Reshaping a minibinder for a DUF3226 protein

A tryptophan sits on a short strand of the target, beside a stretch of helices rich in leucine and phenylalanine. This surface belongs to a DUF3226 domain-containing protein from Phocaeicola plebeius, and the binder facing it is a 66-residue minibinder with a helix and four strands. All the structures and binding effects described here come from prediction, and none has been measured at the bench.

The target sequence is: MTQIFIEARYEKTSEYVFLNTIIKELGFSATLQRINQELQSNGMQADGIFLFPNNTDDGIFENLLEKLMQKETHEQWLHCYSDYETCLGNHYLTPNLKGKLFTYISAQKTLSNTQRNKLGSGQWLFNDAQYWNLNAPELQPLKDFLCNNIS

The starting binder is: MEIRSLEELYEFLDNLGDDALVLQIPLEKDDGREVTVIIANDGDDIYLFYLDDDGARRLFKIRRRR

Co-folded model of the target and the binder:
Amino acid sequence: MTQIFIEARYEKTSEYVFLNTIIKELGFSATLQRINQELQSNGMQADGIFLFPNNTDDGIFENLLEKLMQKETHEQWLHCYSDYETCLGNHYLTPNLKGKLFTYISAQKTLSNTQRNKLGSGQWLFNDAQYWNLNAPELQPLKDFLCNNIS
Amino acid sequence: MEIRSLEELYEFLDNLGDDALVLQIPLEKDDGREVTVIIANDGDDIYLFYLDDDGARRLFKIRRRR
């Protein structure tokens, strides 16, 4: 039987481990146990481990970001995007989660020229309340982890 | 690889790939200090930075298995 290993690269000087984890074959608990075993095998111990999106569910960083979209404000966009995915059906590949997030933010007419110039160059200001709900309950587990574990 | 200033941090973020995602999280610590954590995902790696009044520091680099 073949299991998918989730490998984390970390710098030894770091006190915390953060992972994107797609837990297809191991499940959350087994993945966490494997990470702890790898740390012990390398003579390391993390002060805390956070698995995206919320340290409980399967998923990745993009799953968290999707939950942060301002869904009431941009209900029309969400509806149109759902129709787009339905239209593609089984005949075409649908965008992955990162592609959905890019399409969401790229569609915003309210981006400043500075913000629009940053699209595709690796720096998005996701703290803008017009686009991202930083008070969403889905972000709270990450906020709690950061507040409790980083001096 | 060490980032010690906001200018170095923004230069690093500007040089991430075209499909990078960056999230900035304002936090309030128990002692009332406000700090910012920046999480960047460039498709292969996740970077996490901690910003306070003294500057920026990198917390972790984590690579997920493809």

The first mutant has phenylalanine in place of Leu27, which lies on the binder's first strand against the target's Lys143, Leu146 and Cys147. It ranks worse than the start and is dropped. The ring keeps Leu146 and Cys147 but loses Lys143, and the binder's far strand lets go of target Phe18. A rigid ring probably fits this helical surface less well than leucine.

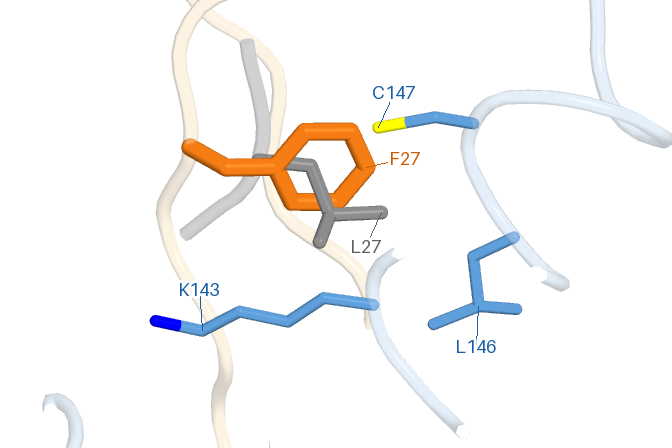
Phenylalanine in place of binder Leu27 near target Lys143, Leu146 and Cys147, with the old side chain gray, the new one orange and target residues blue. In every panel, a dashed line is a polar contact in that particular model; only those that persist from model to model count as bonds in the text.

Next comes glutamate in place of Leu23, a first-strand residue nestled among the target's Phe61, Leu65, Leu68 and Phe126. Computed binding drops sharply, and the binder can no longer be placed reliably. Burying a charge among oily side chains, with nothing to balance it, is the likely cost.

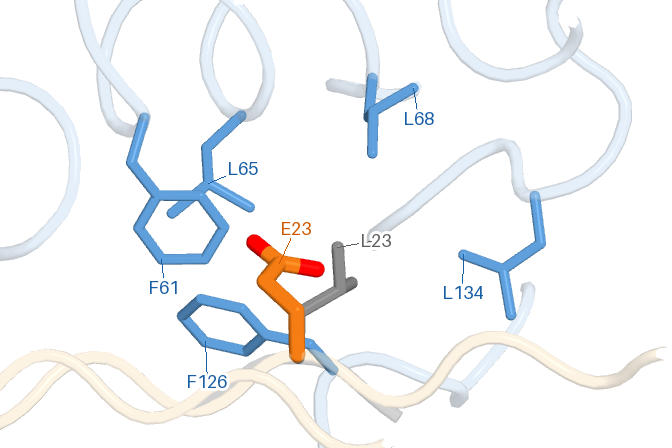
Glutamate in place of binder Leu23, overlaid on the earlier pose, with target Phe61, Leu65, Leu68 and Phe126.

Valine in place of Leu23 presents a smaller hydrocarbon to the same pocket. This mutant ranks worse, and its position on the target is uncertain too. Valine is shorter and branches close to the backbone, so it may not reach as far in as leucine.

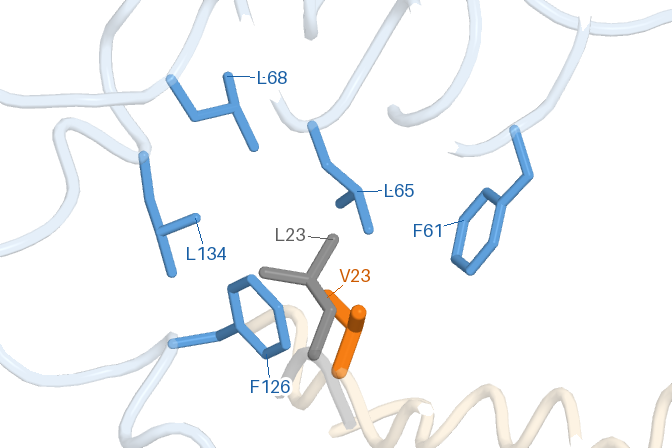
Valine in place of binder Leu23, with target Phe61, Leu65, Leu68 and Phe126.

Near the binder's tail, glutamate goes in place of Arg65, which rests against target Phe5. The ranking is essentially unchanged, so the starting design stays. Glutamate finds no lasting partner, and a few hydrophobic contacts elsewhere fade. Tolerance of a reversed charge suggests that this side chain contributes little here.

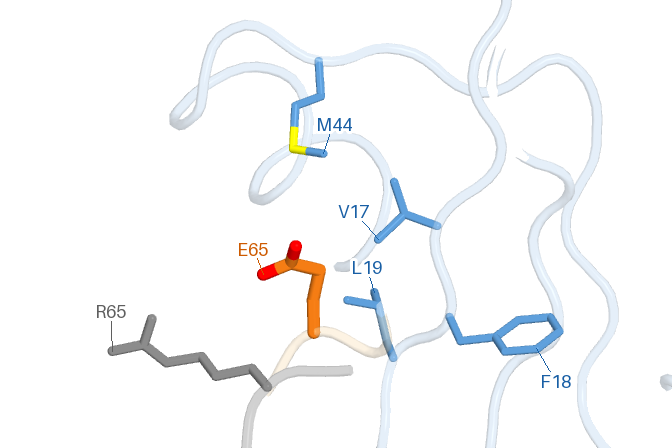
Glutamate in place of binder Arg65, with the old binder overlaid on the new pose, near target Val17, Phe18 and Leu19.

On the binder's fourth strand, serine goes in place of Ile62, which lies against target Val17, Phe18 and Leu19. Computed binding goes up, and this becomes the best design so far. Serine only grazes the target's Glu7 and Phe18, while binder Ile39 gains a contact with target Leu142. A smaller side chain might let the sheet settle differently, but the contacts offer no clear explanation.

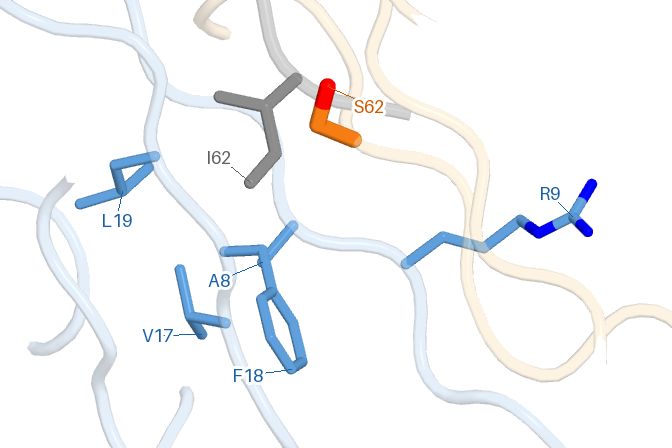
Serine in place of binder Ile62, beside target Val17, Phe18 and Leu19.

With Ser62 carried forward, the next mutant has proline in place of Arg63, whose backbone hydrogen-bonds to that of target Glu7. It ranks about level and is not kept. Proline, which has no amide hydrogen to donate, loses the bond and leans on target Ile6 and Glu7 instead. The two effects may roughly cancel.

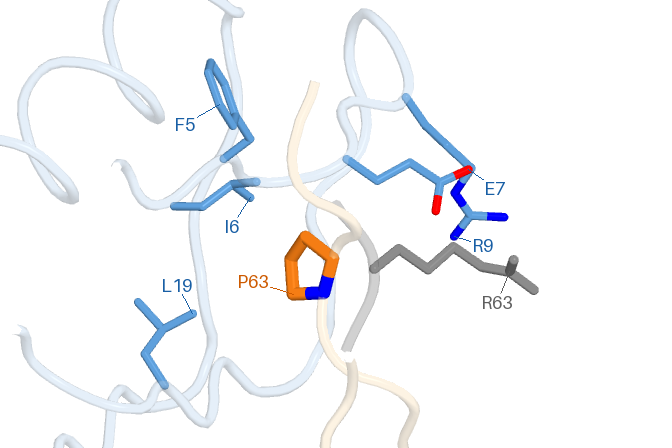
Proline in place of binder Arg63, near target Phe5, Ile6 and Glu7.

Two changes now arrive together: leucine in place of Asp14 and glutamine in place of Val22. In the binder's helix, Asp14 hydrogen-bonds to target Gln123, while Val22 touches target Gly122. The pair ranks far worse. Leu14 has no regular partner, Gln22 just brushes target Leu125 and Asn127, and the binder moves, breaking the backbone bond from its Asp19 to target Gly120. Either change could be responsible for loosening this edge.

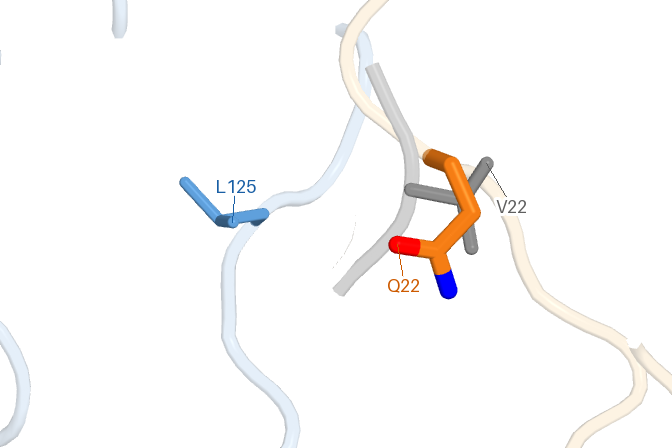
Glutamine in place of binder Val22, with the old binder overlaid on the new pose, beside target Leu125.

Asparagine in place of Leu23 returns to the pocket, where the leucine now touches target Phe61, Leu65 and Leu68. Computed binding falls steeply, and no dependable pose emerges. Asparagine is neutral and close to leucine in size, which suggests that the pocket rejects polar groups even when they carry no charge.

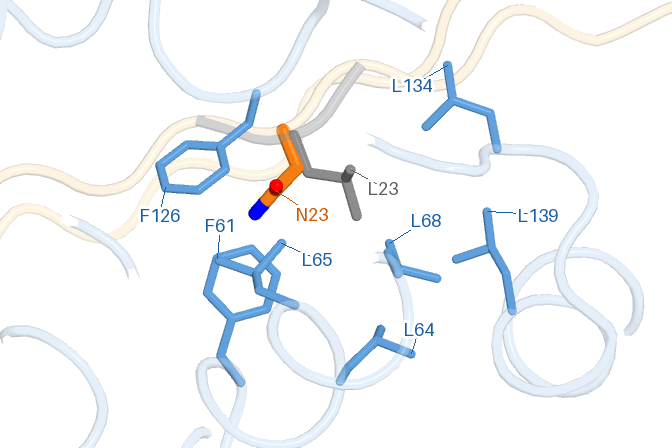
Asparagine in place of binder Leu23, overlaid on the earlier pose, among target Phe61, Leu65, Leu68 and Phe126.

The following mutant combines isoleucine in place of Gln24, which touches target Asn127, with lysine in place of Tyr50, which skims target Ser151. It ranks better and takes over as the best design so far. Ile24 keeps Asn127, and Lys50 lies along target Ile150. The binder also resettles, with its Asp19 and Ala20 forming backbone hydrogen bonds to target Gly122 and Trp124, and its Asp18 meeting target Ser121. Isoleucine favors strands and may support this pairing, though neither change is tested alone.

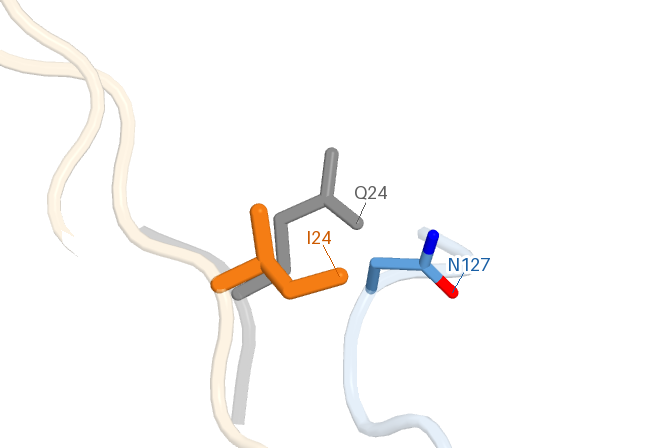
Isoleucine in place of binder Gln24, next to target Asn127.

Onto that design go asparagine in place of Asp19, phenylalanine in place of Leu21, valine in place of Ile25 and leucine in place of Phe60. Asp19 hydrogen-bonds to the target's Lys98, Gly122 and Trp124, and Leu21 sits among target residues including Phe61, Leu65, Trp124 and Phe126. Ile25 meets target Leu142 and Lys143, and Phe60 covers target Val17 and Phe18. The result ranks far worse, with no trustworthy placement. Each change looks conservative, but together they probably disturb too many fitted surfaces.

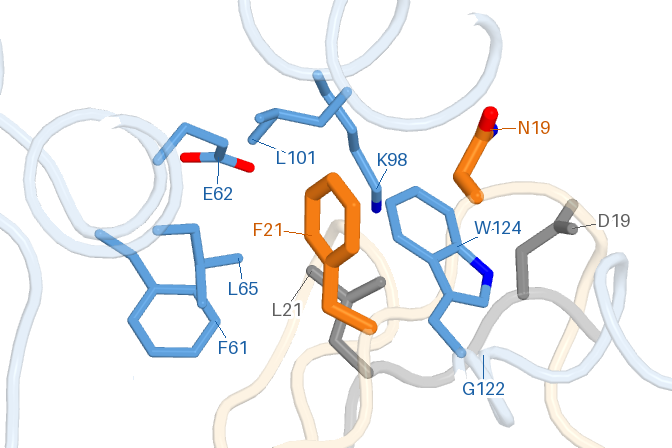
Phenylalanine in place of binder Leu21 and asparagine in place of Asp19, near target Phe61, Lys98, Gly122 and Trp124.

Another mutant has threonine in place of Leu21, tryptophan in place of Val22, phenylalanine in place of Val37 and leucine in place of Arg64. Leu21 occupies the hollow just described, and Val22 now pairs its backbone with target Trp124 and Phe126. Val37 touches target Leu146, and Arg64 touches target Met1. Computed binding goes down a long way. Thr21 retains only Trp124, while Trp22 lies over target Ser121 to Gln123 without the backbone pairing. Phe37 adds target Ile150 and Leu64 finds target Leu19 and Asn20, but these gains apparently cannot offset the displaced first strand.

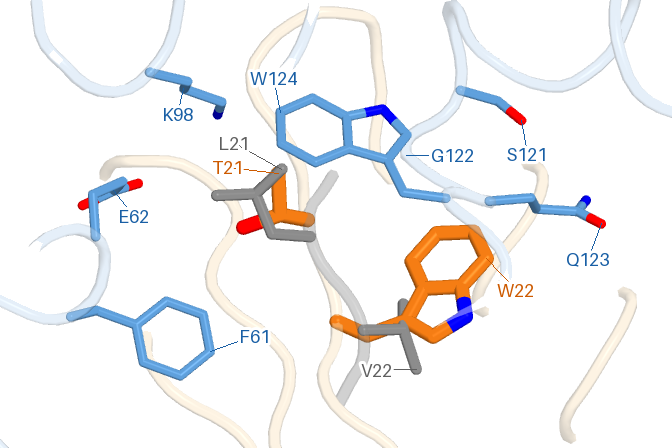
Threonine in place of binder Leu21 and tryptophan in place of Val22, near target Phe61, Lys98, Gln123 and Trp124.

Phenylalanine in place of Asp45 alters a third-strand residue that is only marginally in contact with target Asn20. Computed binding hardly moves, and the change is set aside. The ring makes no consistent contact, so this position probably lies outside the working interface.

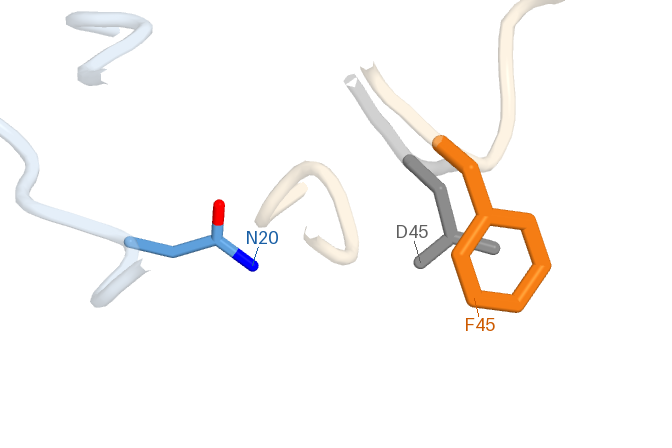
Phenylalanine in place of binder Asp45, near target Asn20.

Tryptophan in place of Val22 appears again, this time with arginine in place of Lys29. Besides its backbone pairing, Val22 touches target Gln123 and Leu125, while Lys29 hydrogen-bonds to the backbone of target Cys147 and Ile150. This mutant ranks much worse. Trp22 rests on target Gly122 and Gln123, Arg29 scarcely reaches target Ser151, and the binder slides out of its backbone bonds to Gly122 and Trp124. Both tryptophan mutants lose this pairing, which casts suspicion on the bulky ring without isolating it.

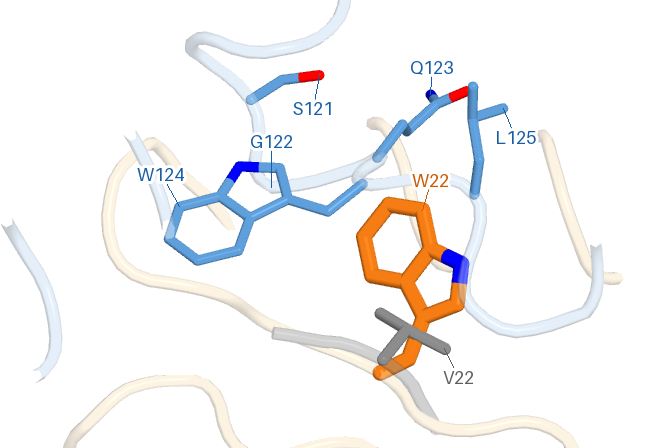
Tryptophan in place of binder Val22, alongside target Ser121 through Leu125.

Now phenylalanine goes in place of Leu23, currently against target Phe61 and Leu65, and glutamine in place of Gly43, a loop residue just within reach of target Gln3. There is a large fall in computed binding. Gln43 holds nothing, whereas Phe23 extends its contacts to target Leu68, Phe126, Leu134 and Leu139. Yet the backbone bonds to target Gly122 and Trp124 disappear. The ring may fill the pocket at the expense of strand alignment, although the glycine change could also contribute.

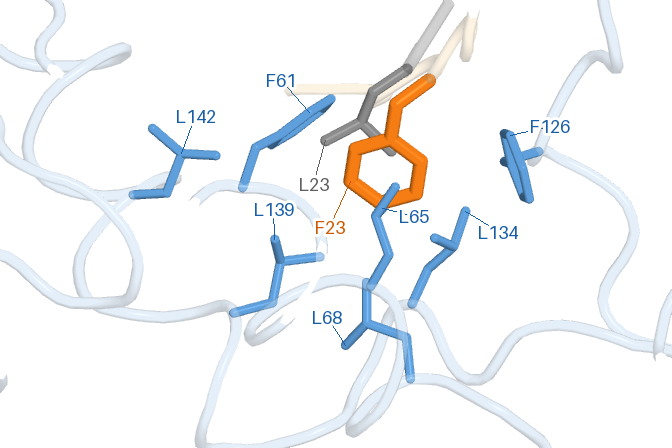
Phenylalanine in place of binder Leu23, surrounded by target Phe61, Leu65, Leu68, Phe126, Leu134 and Leu139.

The next mutant carries methionine in place of Lys29 and phenylalanine in place of each of Asp45, Ile46 and Arg58. Lys29 bonds to the target backbone at Cys147 and Ile150, Asp45 grazes target Asn20, Ile46 touches target Phe5, Asn20 and Phe52, and Arg58 has no stable partner. It ranks far better and becomes the best design so far. Met29 lies against Cys147, and Phe46 meets target Asn20, Phe52 and Phe61, while Phe45 and Phe58 stay clear. Binder Arg64 gains a salt bridge to target Glu62, and Lys50 and Arg65 add hydrogen bonds. Aromatic packing by Phe46 is a plausible cause, but only Phe45 has been tried alone, with no clear effect.

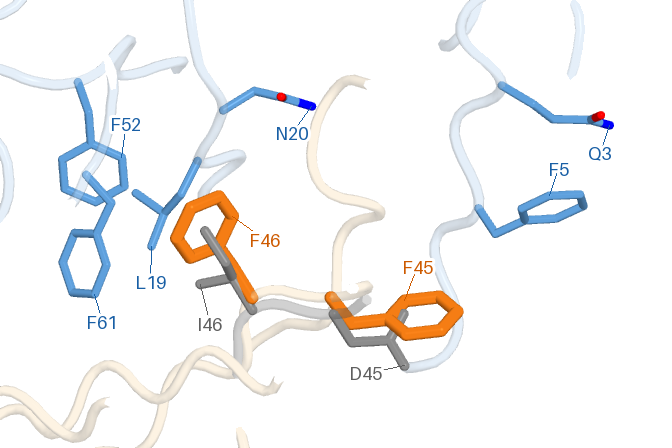
Phenylalanine in place of binder Ile46 and Asp45, near target Phe5, Asn20, Phe52 and Phe61.

On this background come leucine in place of Asp19, isoleucine in place of Leu27, and tyrosine in place of both Phe58 and Arg66. Asp19 bonds to target Lys98, Gly122 and Trp124, and Leu27 touches target Lys143, Leu146 and Cys147. Phe58 is unengaged, and Arg66 skims target Thr2. Computed binding goes down markedly. Leu19 keeps the backbone bonds but loses the hydrogen bond to Trp124, and binder Leu13 loses its bond to target Gln123. Ile27 keeps the same neighbors, and neither tyrosine engages. Losing the aspartate's polar group may matter most, though the changes cannot be separated.

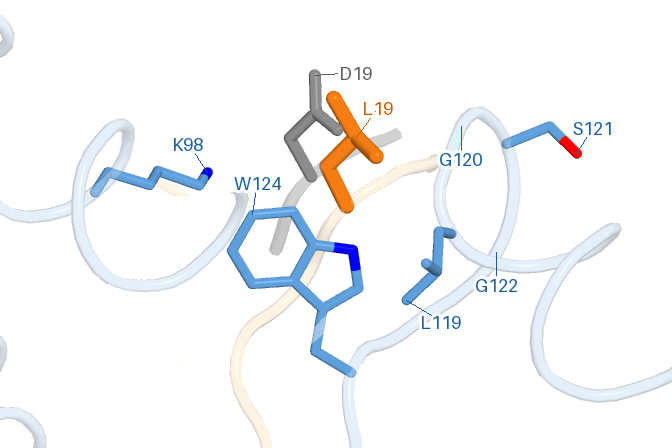
Leucine in place of binder Asp19, near target Lys98, Gly122 and Trp124.

The overall best design therefore carries Ile24, Met29, Phe45, Phe46, Lys50, Phe58 and Ser62. It ranks far better than the start, and its interface is predicted with confidence.

Its sequence is: MEIRSLEELYEFLDNLGDDALVLIIPLEMDDGREVTVIIANDGDFFYLFKLDDDGARFLFKSRRRR

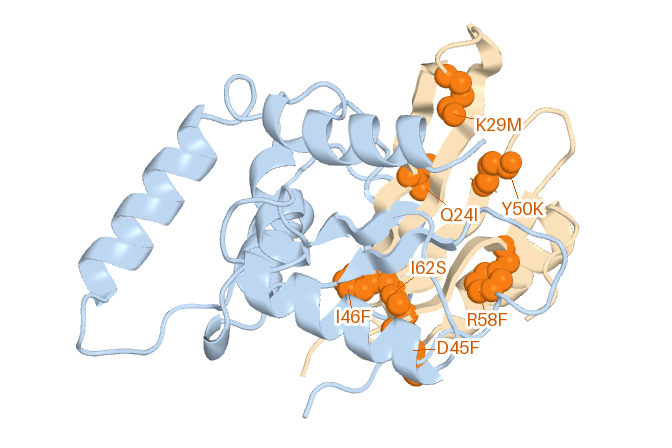
The final complex, with the target pale blue, the binder pale orange and side chains that differ from the start as orange spheres.

For this target, the predictions favor a first strand that pairs with the target backbone from Gly122 to Phe126 and lays aliphatic side chains against the neighboring helices. The clearest preference is for leucine at binder position 23, against target Phe61 and Leu65, where charged, polar and shorter replacements all rank worse. Binder Leu21 shares that surface, while Ile25 and Leu27 cover the target helix around Leu142 to Cys147. Aspartate at binder position 19 and valine at 22 also appear worth keeping, though that evidence comes from combined changes.

On the binder's other strands, the predictions favor a small serine at 62 and, less certainly, phenylalanine at 46 facing target Phe52 and Phe61, with Lys50 and Arg64 pairing with target Glu15 and Glu62. They argue against large rings at binder positions 21, 22, 23 and 27, and against added contacts that come at the cost of the backbone pairing beside the target's Trp124.